# Mutational study of a minibinder against a Cuniculiplasma DUF427 protein

The target is a DUF427 domain-containing protein from Cuniculiplasma, possibly represented here by a single domain.

Target sequence: MERTVIDYNKNDHKITVKTIDKHIKIISDGVVIVETDDALMLSEQGHGDTVYIPVRDAKLKYFKESSTKSTCPYKGTADYYSLNINGKEKKDAVWRYIKPSLDFIPIKDYMAFDPNSIERIEL

Starting minibinder, 72 residues: QSEAEKAEAAAESKRLIQQLKDAPASDKEKIAEIKEEFEELSYDTMDKFGLSDEFLGFLQEAIKVLREKEAQ

A model of the two together, with the target as the first chain:
């Protein structure tokens, strides 16, 4: 049931996004902050893999909006969130693309996580 | 209703894809305008209905047509 939802290859820059056909938990500071069956894995040439989860499956009380933005030449402008768990903050550990470019529209309603800020468990 | 709105979004997606097919590859401004309209339609569609297999198909077709125009 694994599906490729994005298969981008332009100017020798390759990005693929595939469904993860497993139950996923994201843990930060010992707390489960996401639990989902609908995660995506983004693989970008020259980078490690990045998990994307549906915004609807995130426990939003642990997420705080940030004024930080960044621009990816391929995906568009990212809006950032910090994790705040029991008074401990991980600044800008989470991002999403609210208006992704055409090729990346399938990730619009997903959030990505800095792998150094979380633990991911596949079940 | 929700079903009527989904049908309208699908029809508009198909219309924009046909416009993209019909635009001459040399008309970069027109192609960019259609691409932007498709992106805005897609954002609205996903906000209302999420990403269905049918809509993913429209996205993939639009991208294919755009790549073909860029290769000309």
């Amino acid at each position: 049931m694994e599906r490729t939802v994005i298969d981008y290859n332009k100017n020798d820059h390759k990005i693929t996004v595939k469904t993860i056909d497993k139950h996923i938990k994201i843990i930060s500071d010992g707390v489960v902050i996401v639990e989902t069956d609908d995660a995506l894995m983004l693989s970008e040439q020259g980078h490690g893999d990045t998990v994307y989860i549906p915004v609807r499956d995130a426990k939003l009380k642990y997420f705080k909006e940030s004024s930080t933005k960044s621009t990816c030449p391929y995906k568009g402008t990212a809006d950032y969130y910090s994790l705040n768990i029991n008074g401990k903050e991980k600044k800008d550990a989470v991002w999403r693309y609210i208006k992704p470019s055409l090729d990346f529209i399938p990730i619009k309603d997903y959030m990505a996580f800095d792998p150094n800020s979380i633990e991911r468990i596949e079940l | 209703q929700s079903e009527a709105e989904k049908a309208e979004a699908a029809a508009e997606s198909k219309r924009l894809i046909q416009q993209l097919k019909d635009a001459p590859a040399s008309d970069k401004e027109k192609i960019a305008e259609i691409k932007e309209e498709f992106e805005e339609l897609s954002y609205d569609t996903m906000d209302k209905f999420g990403l269905s297999d049918e809509f993913l198909g429209f996205l993939q077709e639009a991208i294919k047509v755009l790549r073909e125009k860029e290769a000309q």

The site consists of the target's nonpolar P100, L102, I105 and P106, bordered by its charged R3, K10, K99, D103 and K108. The binder meets this surface with helices 2 and 3 and the loop between them. All structures and binding outcomes are computed predictions, not measurements. Each candidate is built from and compared with the reference, the best design so far. Residues belong to the binder unless assigned to the target.

## E70->L

Relative to the reference, E70->L is predicted to weaken the interaction. The helix 3 glutamate forms a salt bridge with target K10, whereas leucine finds no lasting partner. This alone does not establish the cause of the decline.

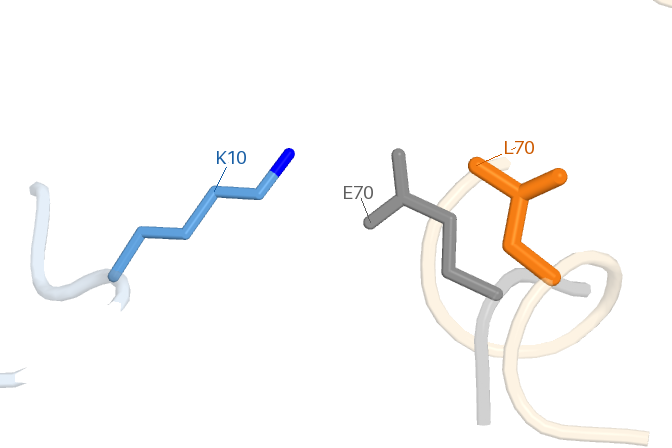
E70->L near target K10, with the old side chain gray, the new one orange and the target blue. The close-ups each come from a single predicted structure, whose polar contacts are dashed; only those that persist from model to model count as bonds in the text.

## M46->F

M46->F leaves the modelled stability of the complex about unchanged. In helix 2, methionine lies against target I105, P106 and K108, of which phenylalanine keeps only I105. D47 loses its salt bridge, but new contacts from L51 to target R3 and L40 may compensate.

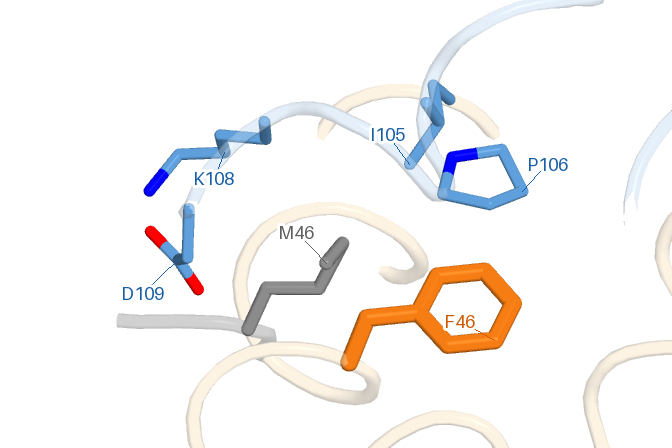
M46->F beside target I105, P106, K108 and D109.

## E70->I

With E70->I, predicted target engagement is comparable to the reference. Like leucine, isoleucine gives up the salt bridge to target K10. The bridge therefore seems dispensable, and the contacts do not explain why the two mutations differ.

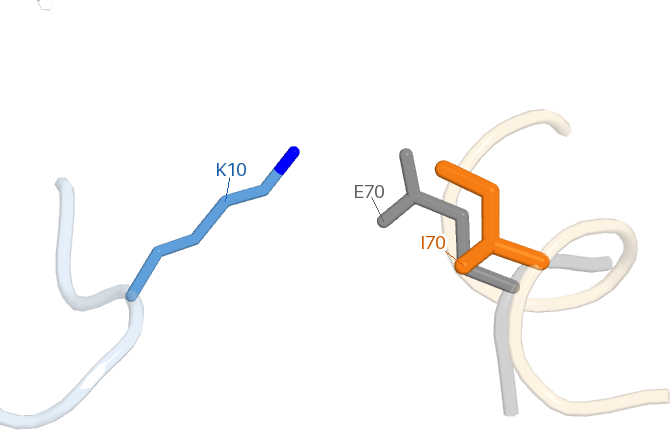
E70->I near target K10.

## A62->F

Should A62->F be adopted, the target is expected to be held more tightly. The helix 3 alanine makes no persistent contact, while phenylalanine reaches target L102. Covering this leucine plausibly outweighs the contacts that F38, E39 and E70 lose. This candidate becomes the reference.

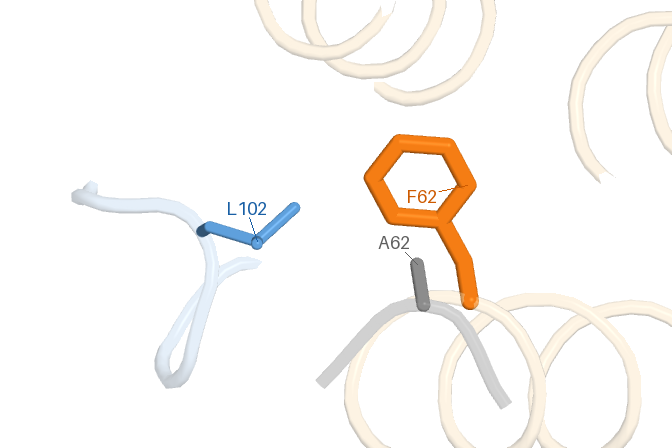
A62->F beside target L102.

## Y43->Q

Compared with the new reference, Y43->Q makes the predicted interaction weaker. The helix 2 tyrosine rests on target K99, P100, I105 and K108. Glutamine keeps the hydrogen bond to the target's P100 backbone and adds one to its K108, but packs against neither, suggesting that the ring's broad surface matters.

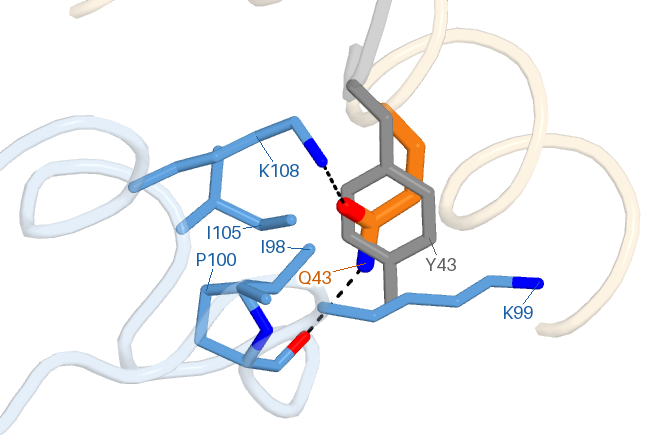
Y43->Q among target K99, P100, I105 and K108.

## D53->Y

The computed outcome of D53->Y is a complex of similar stability. In helix 3, a salt bridge to target R3 gives way to a hydrogen bond and packing against the same arginine, apparently an even exchange.

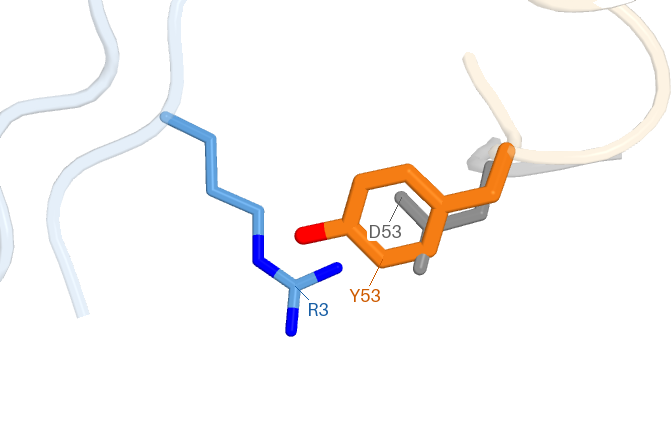
D53->Y beside target R3.

## R67->Q

R67->Q has little effect on modelled engagement. The helix 3 arginine pairs with target D103 but also sits near the positive target K10, which glutamine merely grazes. Removing an attraction and a repulsion together may leave no net change.

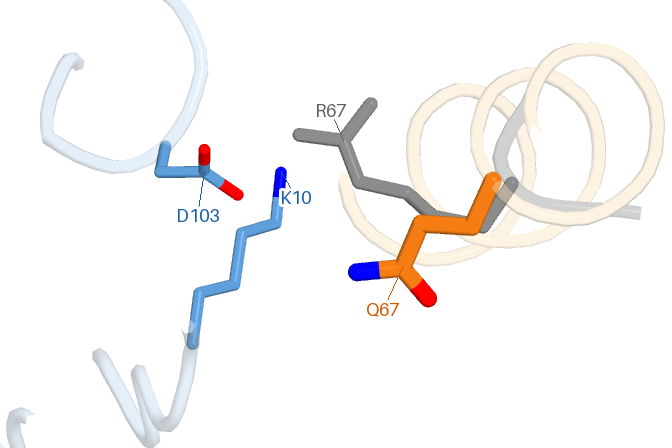
R67->Q near target K10 and D103.

## D53->Q

With D53->Q, the binder is predicted to hold the target more weakly. The salt bridge to target R3 becomes a hydrogen bond, without the packing that may have compensated in the tyrosine candidate. E40 also loses its bridge to target K99, and L51 leaves target V5 and L40.

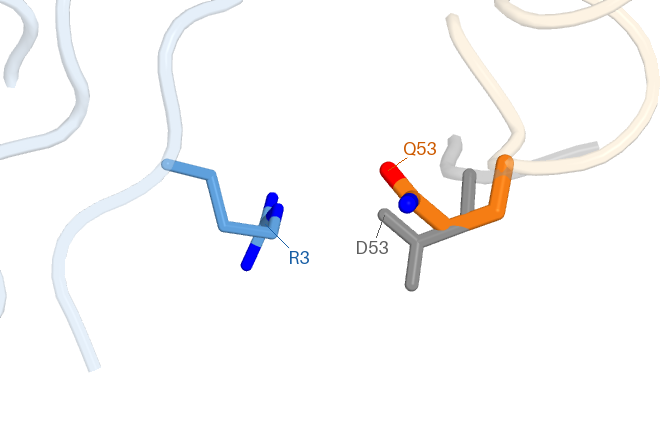
D53->Q beside target R3.

## M46->L

Relative to the reference, M46->L makes the computed interaction neither stronger nor weaker. Leucine stays against target K108 and trades target P106 for I105. Together with the phenylalanine result, this suggests that the position accepts several hydrophobic shapes.

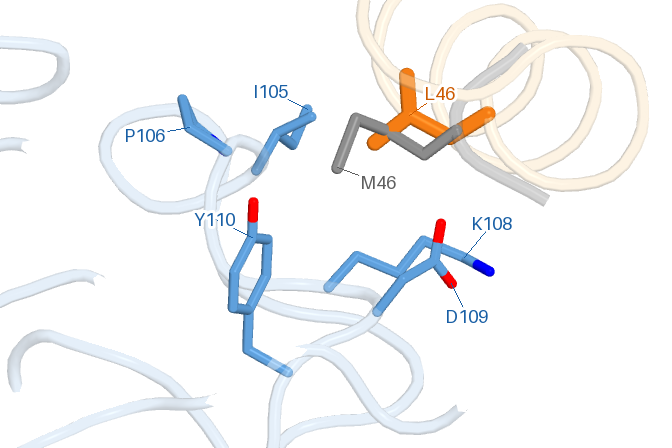
M46->L among target I105, P106, K108, D109 and Y110.

## R67->A

R67->A leaves the predicted stability essentially as it is. Alanine removes both the bridge to target D103 and the like charge near target K10, supporting the inference that this arginine contributes little overall.

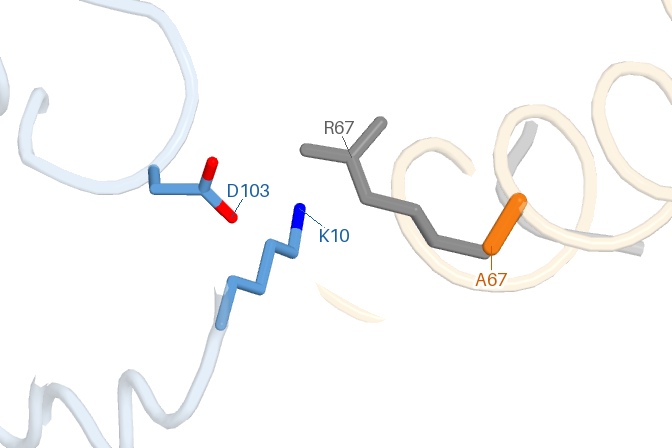
R67->A near target K10 and D103.

## E39->N and L59->R

Together, E39->N and L59->R sharply reduce predicted engagement. In helix 2, E39 packs against target L102, which asparagine only brushes. In helix 3, L59 covers target L102 and P106, while arginine keeps the proline contact and hydrogen-bonds to the target backbone at V5, L102 and D103. Burying a charge may cost more than these bonds return, although the two mutations' effects cannot be separated.

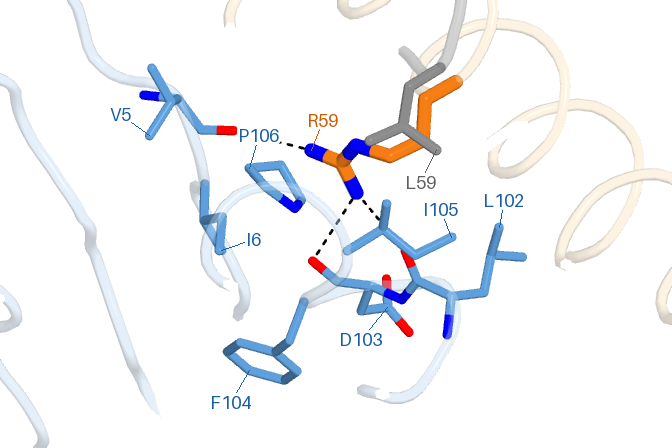
L59->R among target V5, L102, D103 and P106.

## E39->G

Were E39->G adopted, the modelled hold on the target would be far weaker. Contact with target L102 disappears and the binder shifts position. Glycine offers no side chain for packing and tends to destabilize helices, and either property could contribute.

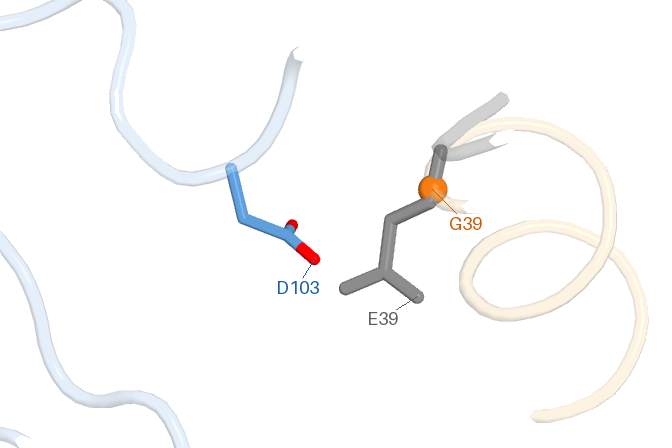
E39->G near target D103, with the old binder laid onto the new pose.

## L59->A and I63->K

Against the reference, L59->A with I63->K makes the predicted interaction much weaker. Both original helix 3 residues touch target L102, and L59 also meets target P106. The candidate cannot be placed reliably, so its contacts are unknown. Shrinking one hydrophobic side chain and charging the other probably disrupts this patch.

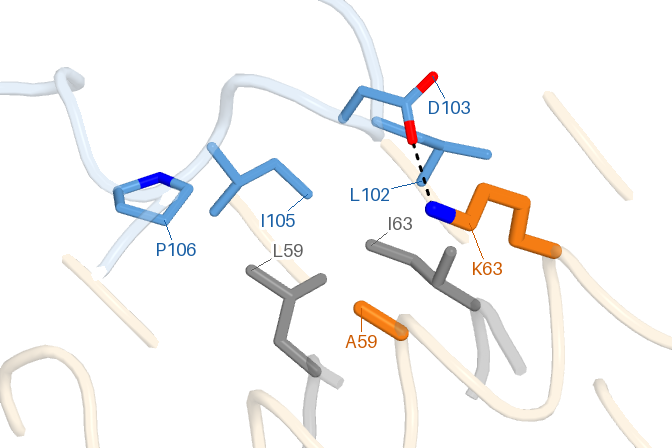
L59->A and I63->K with target L102, D103, I105 and P106.

## Y43->L

Y43->L is predicted to destabilize the complex. Leucine retains packing on target K99, I105 and K108, but loses both packing and the backbone hydrogen bond at target P100. Glutamine also fails to cover this proline, which may explain the preference for tyrosine.

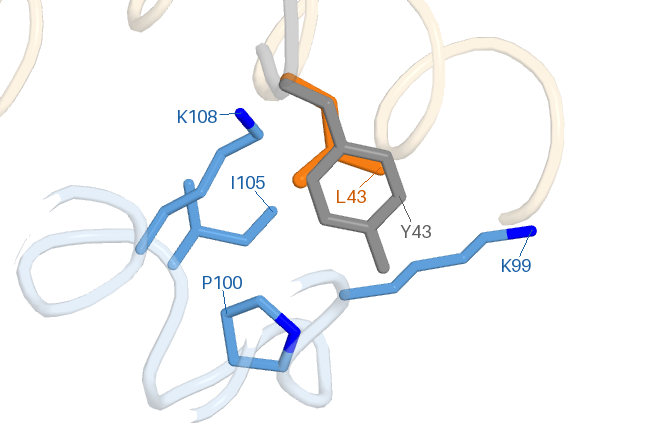
Y43->L among target K99, P100, I105 and K108.

## V65->I

Computed engagement after V65->I is similar to that of the reference. Neither side chain at this helix 3 position makes sustained contact with the target, consistent with a neutral result.

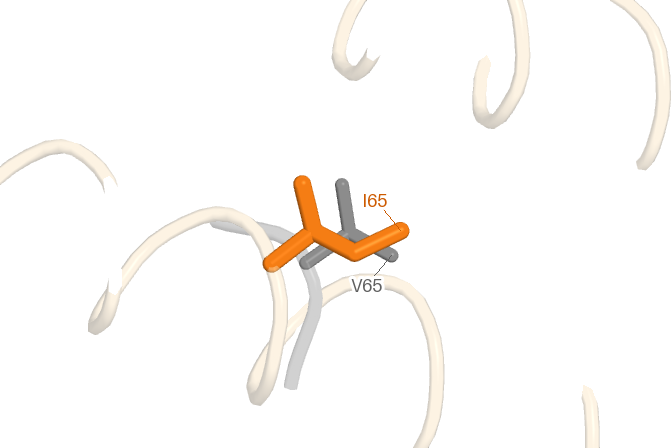
V65->I, with no target residue close enough to draw.

## E39->I and S42->G

With E39->I and S42->G adopted, the target is expected to be held more tightly. Isoleucine preserves the contact with target L102, while glycine, a turn along helix 2, nearly abandons serine's contact with target I105. F38 returns to target L102 and Y43 regains a hydrogen bond to the target's K99 backbone, although E40 loses its salt bridge. A nonpolar neighbour may suit that leucine better than glutamate does, but neither mutation is tested alone. This candidate becomes the reference.

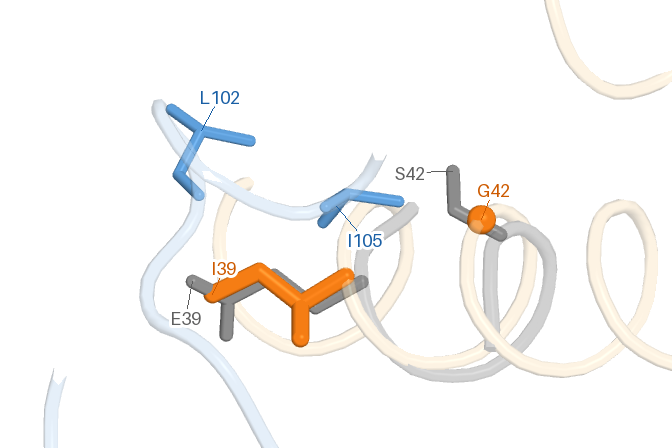
E39->I and S42->G beside target L102 and I105.

## F38->H and L59->I

Relative to this reference, F38->H with L59->I weakens the predicted interaction. Histidine in helix 2 loses phenylalanine's contact with target L102. Isoleucine still touches that leucine but moves from target P106 to I105. The more polar ring, the altered branching or both may be responsible.

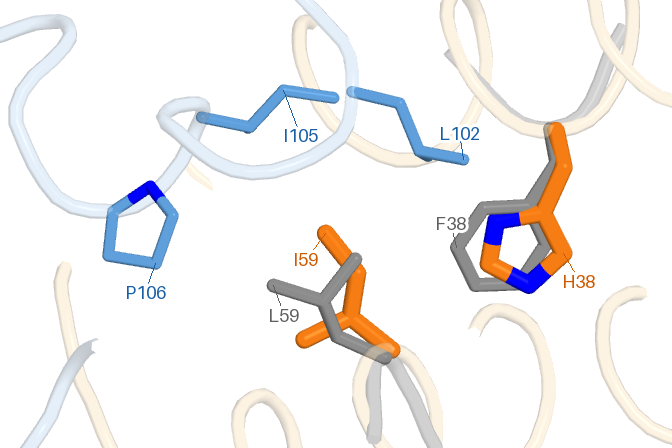
F38->H and L59->I near target L102, I105 and P106.

## The design carrying E39->I, S42->G and A62->F

The best design carries these three mutations. Its interface is modelled with confidence, and it is predicted to bind far better than the starting design.

Final sequence: QSEAEKAEAAAESKRLIQQLKDAPASDKEKIAEIKEEFIELGYDTMDKFGLSDEFLGFLQEFIKVLREKEAQ

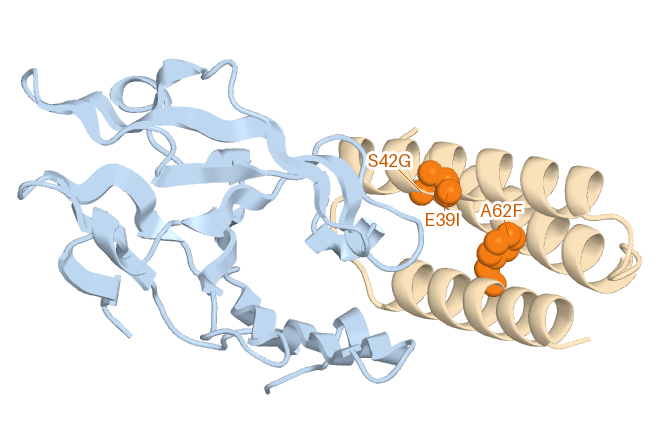
The final complex, with the target pale blue, the binder pale orange and the side chains changed by E39->I, S42->G and A62->F as orange spheres.

The predictions favor a hydrophobic enclosure around target L102, formed by F38, I39, L59, F62 and I63, with L51, F55 and L56 extending the nonpolar surface over target V5, I105 and P106. They favor tyrosine at position 43, where it combines broad packing with hydrogen bonds to the target backbone. Position 53 does best with either a negative charge or an aromatic ring against target R3. Position 46 accepts the hydrophobic residues tried, positions 65 and 67 appear tolerant, and glycine at 42 is supported only alongside I39.

The predictions disfavor glycine at 39, glutamine or leucine at 43, glutamine at 53 and, for unclear reasons, leucine at 70. Above all, they disfavor candidates that strip side chains from the enclosure around target L102 or replace its hydrophobic residues with charged ones, even where new hydrogen bonds form.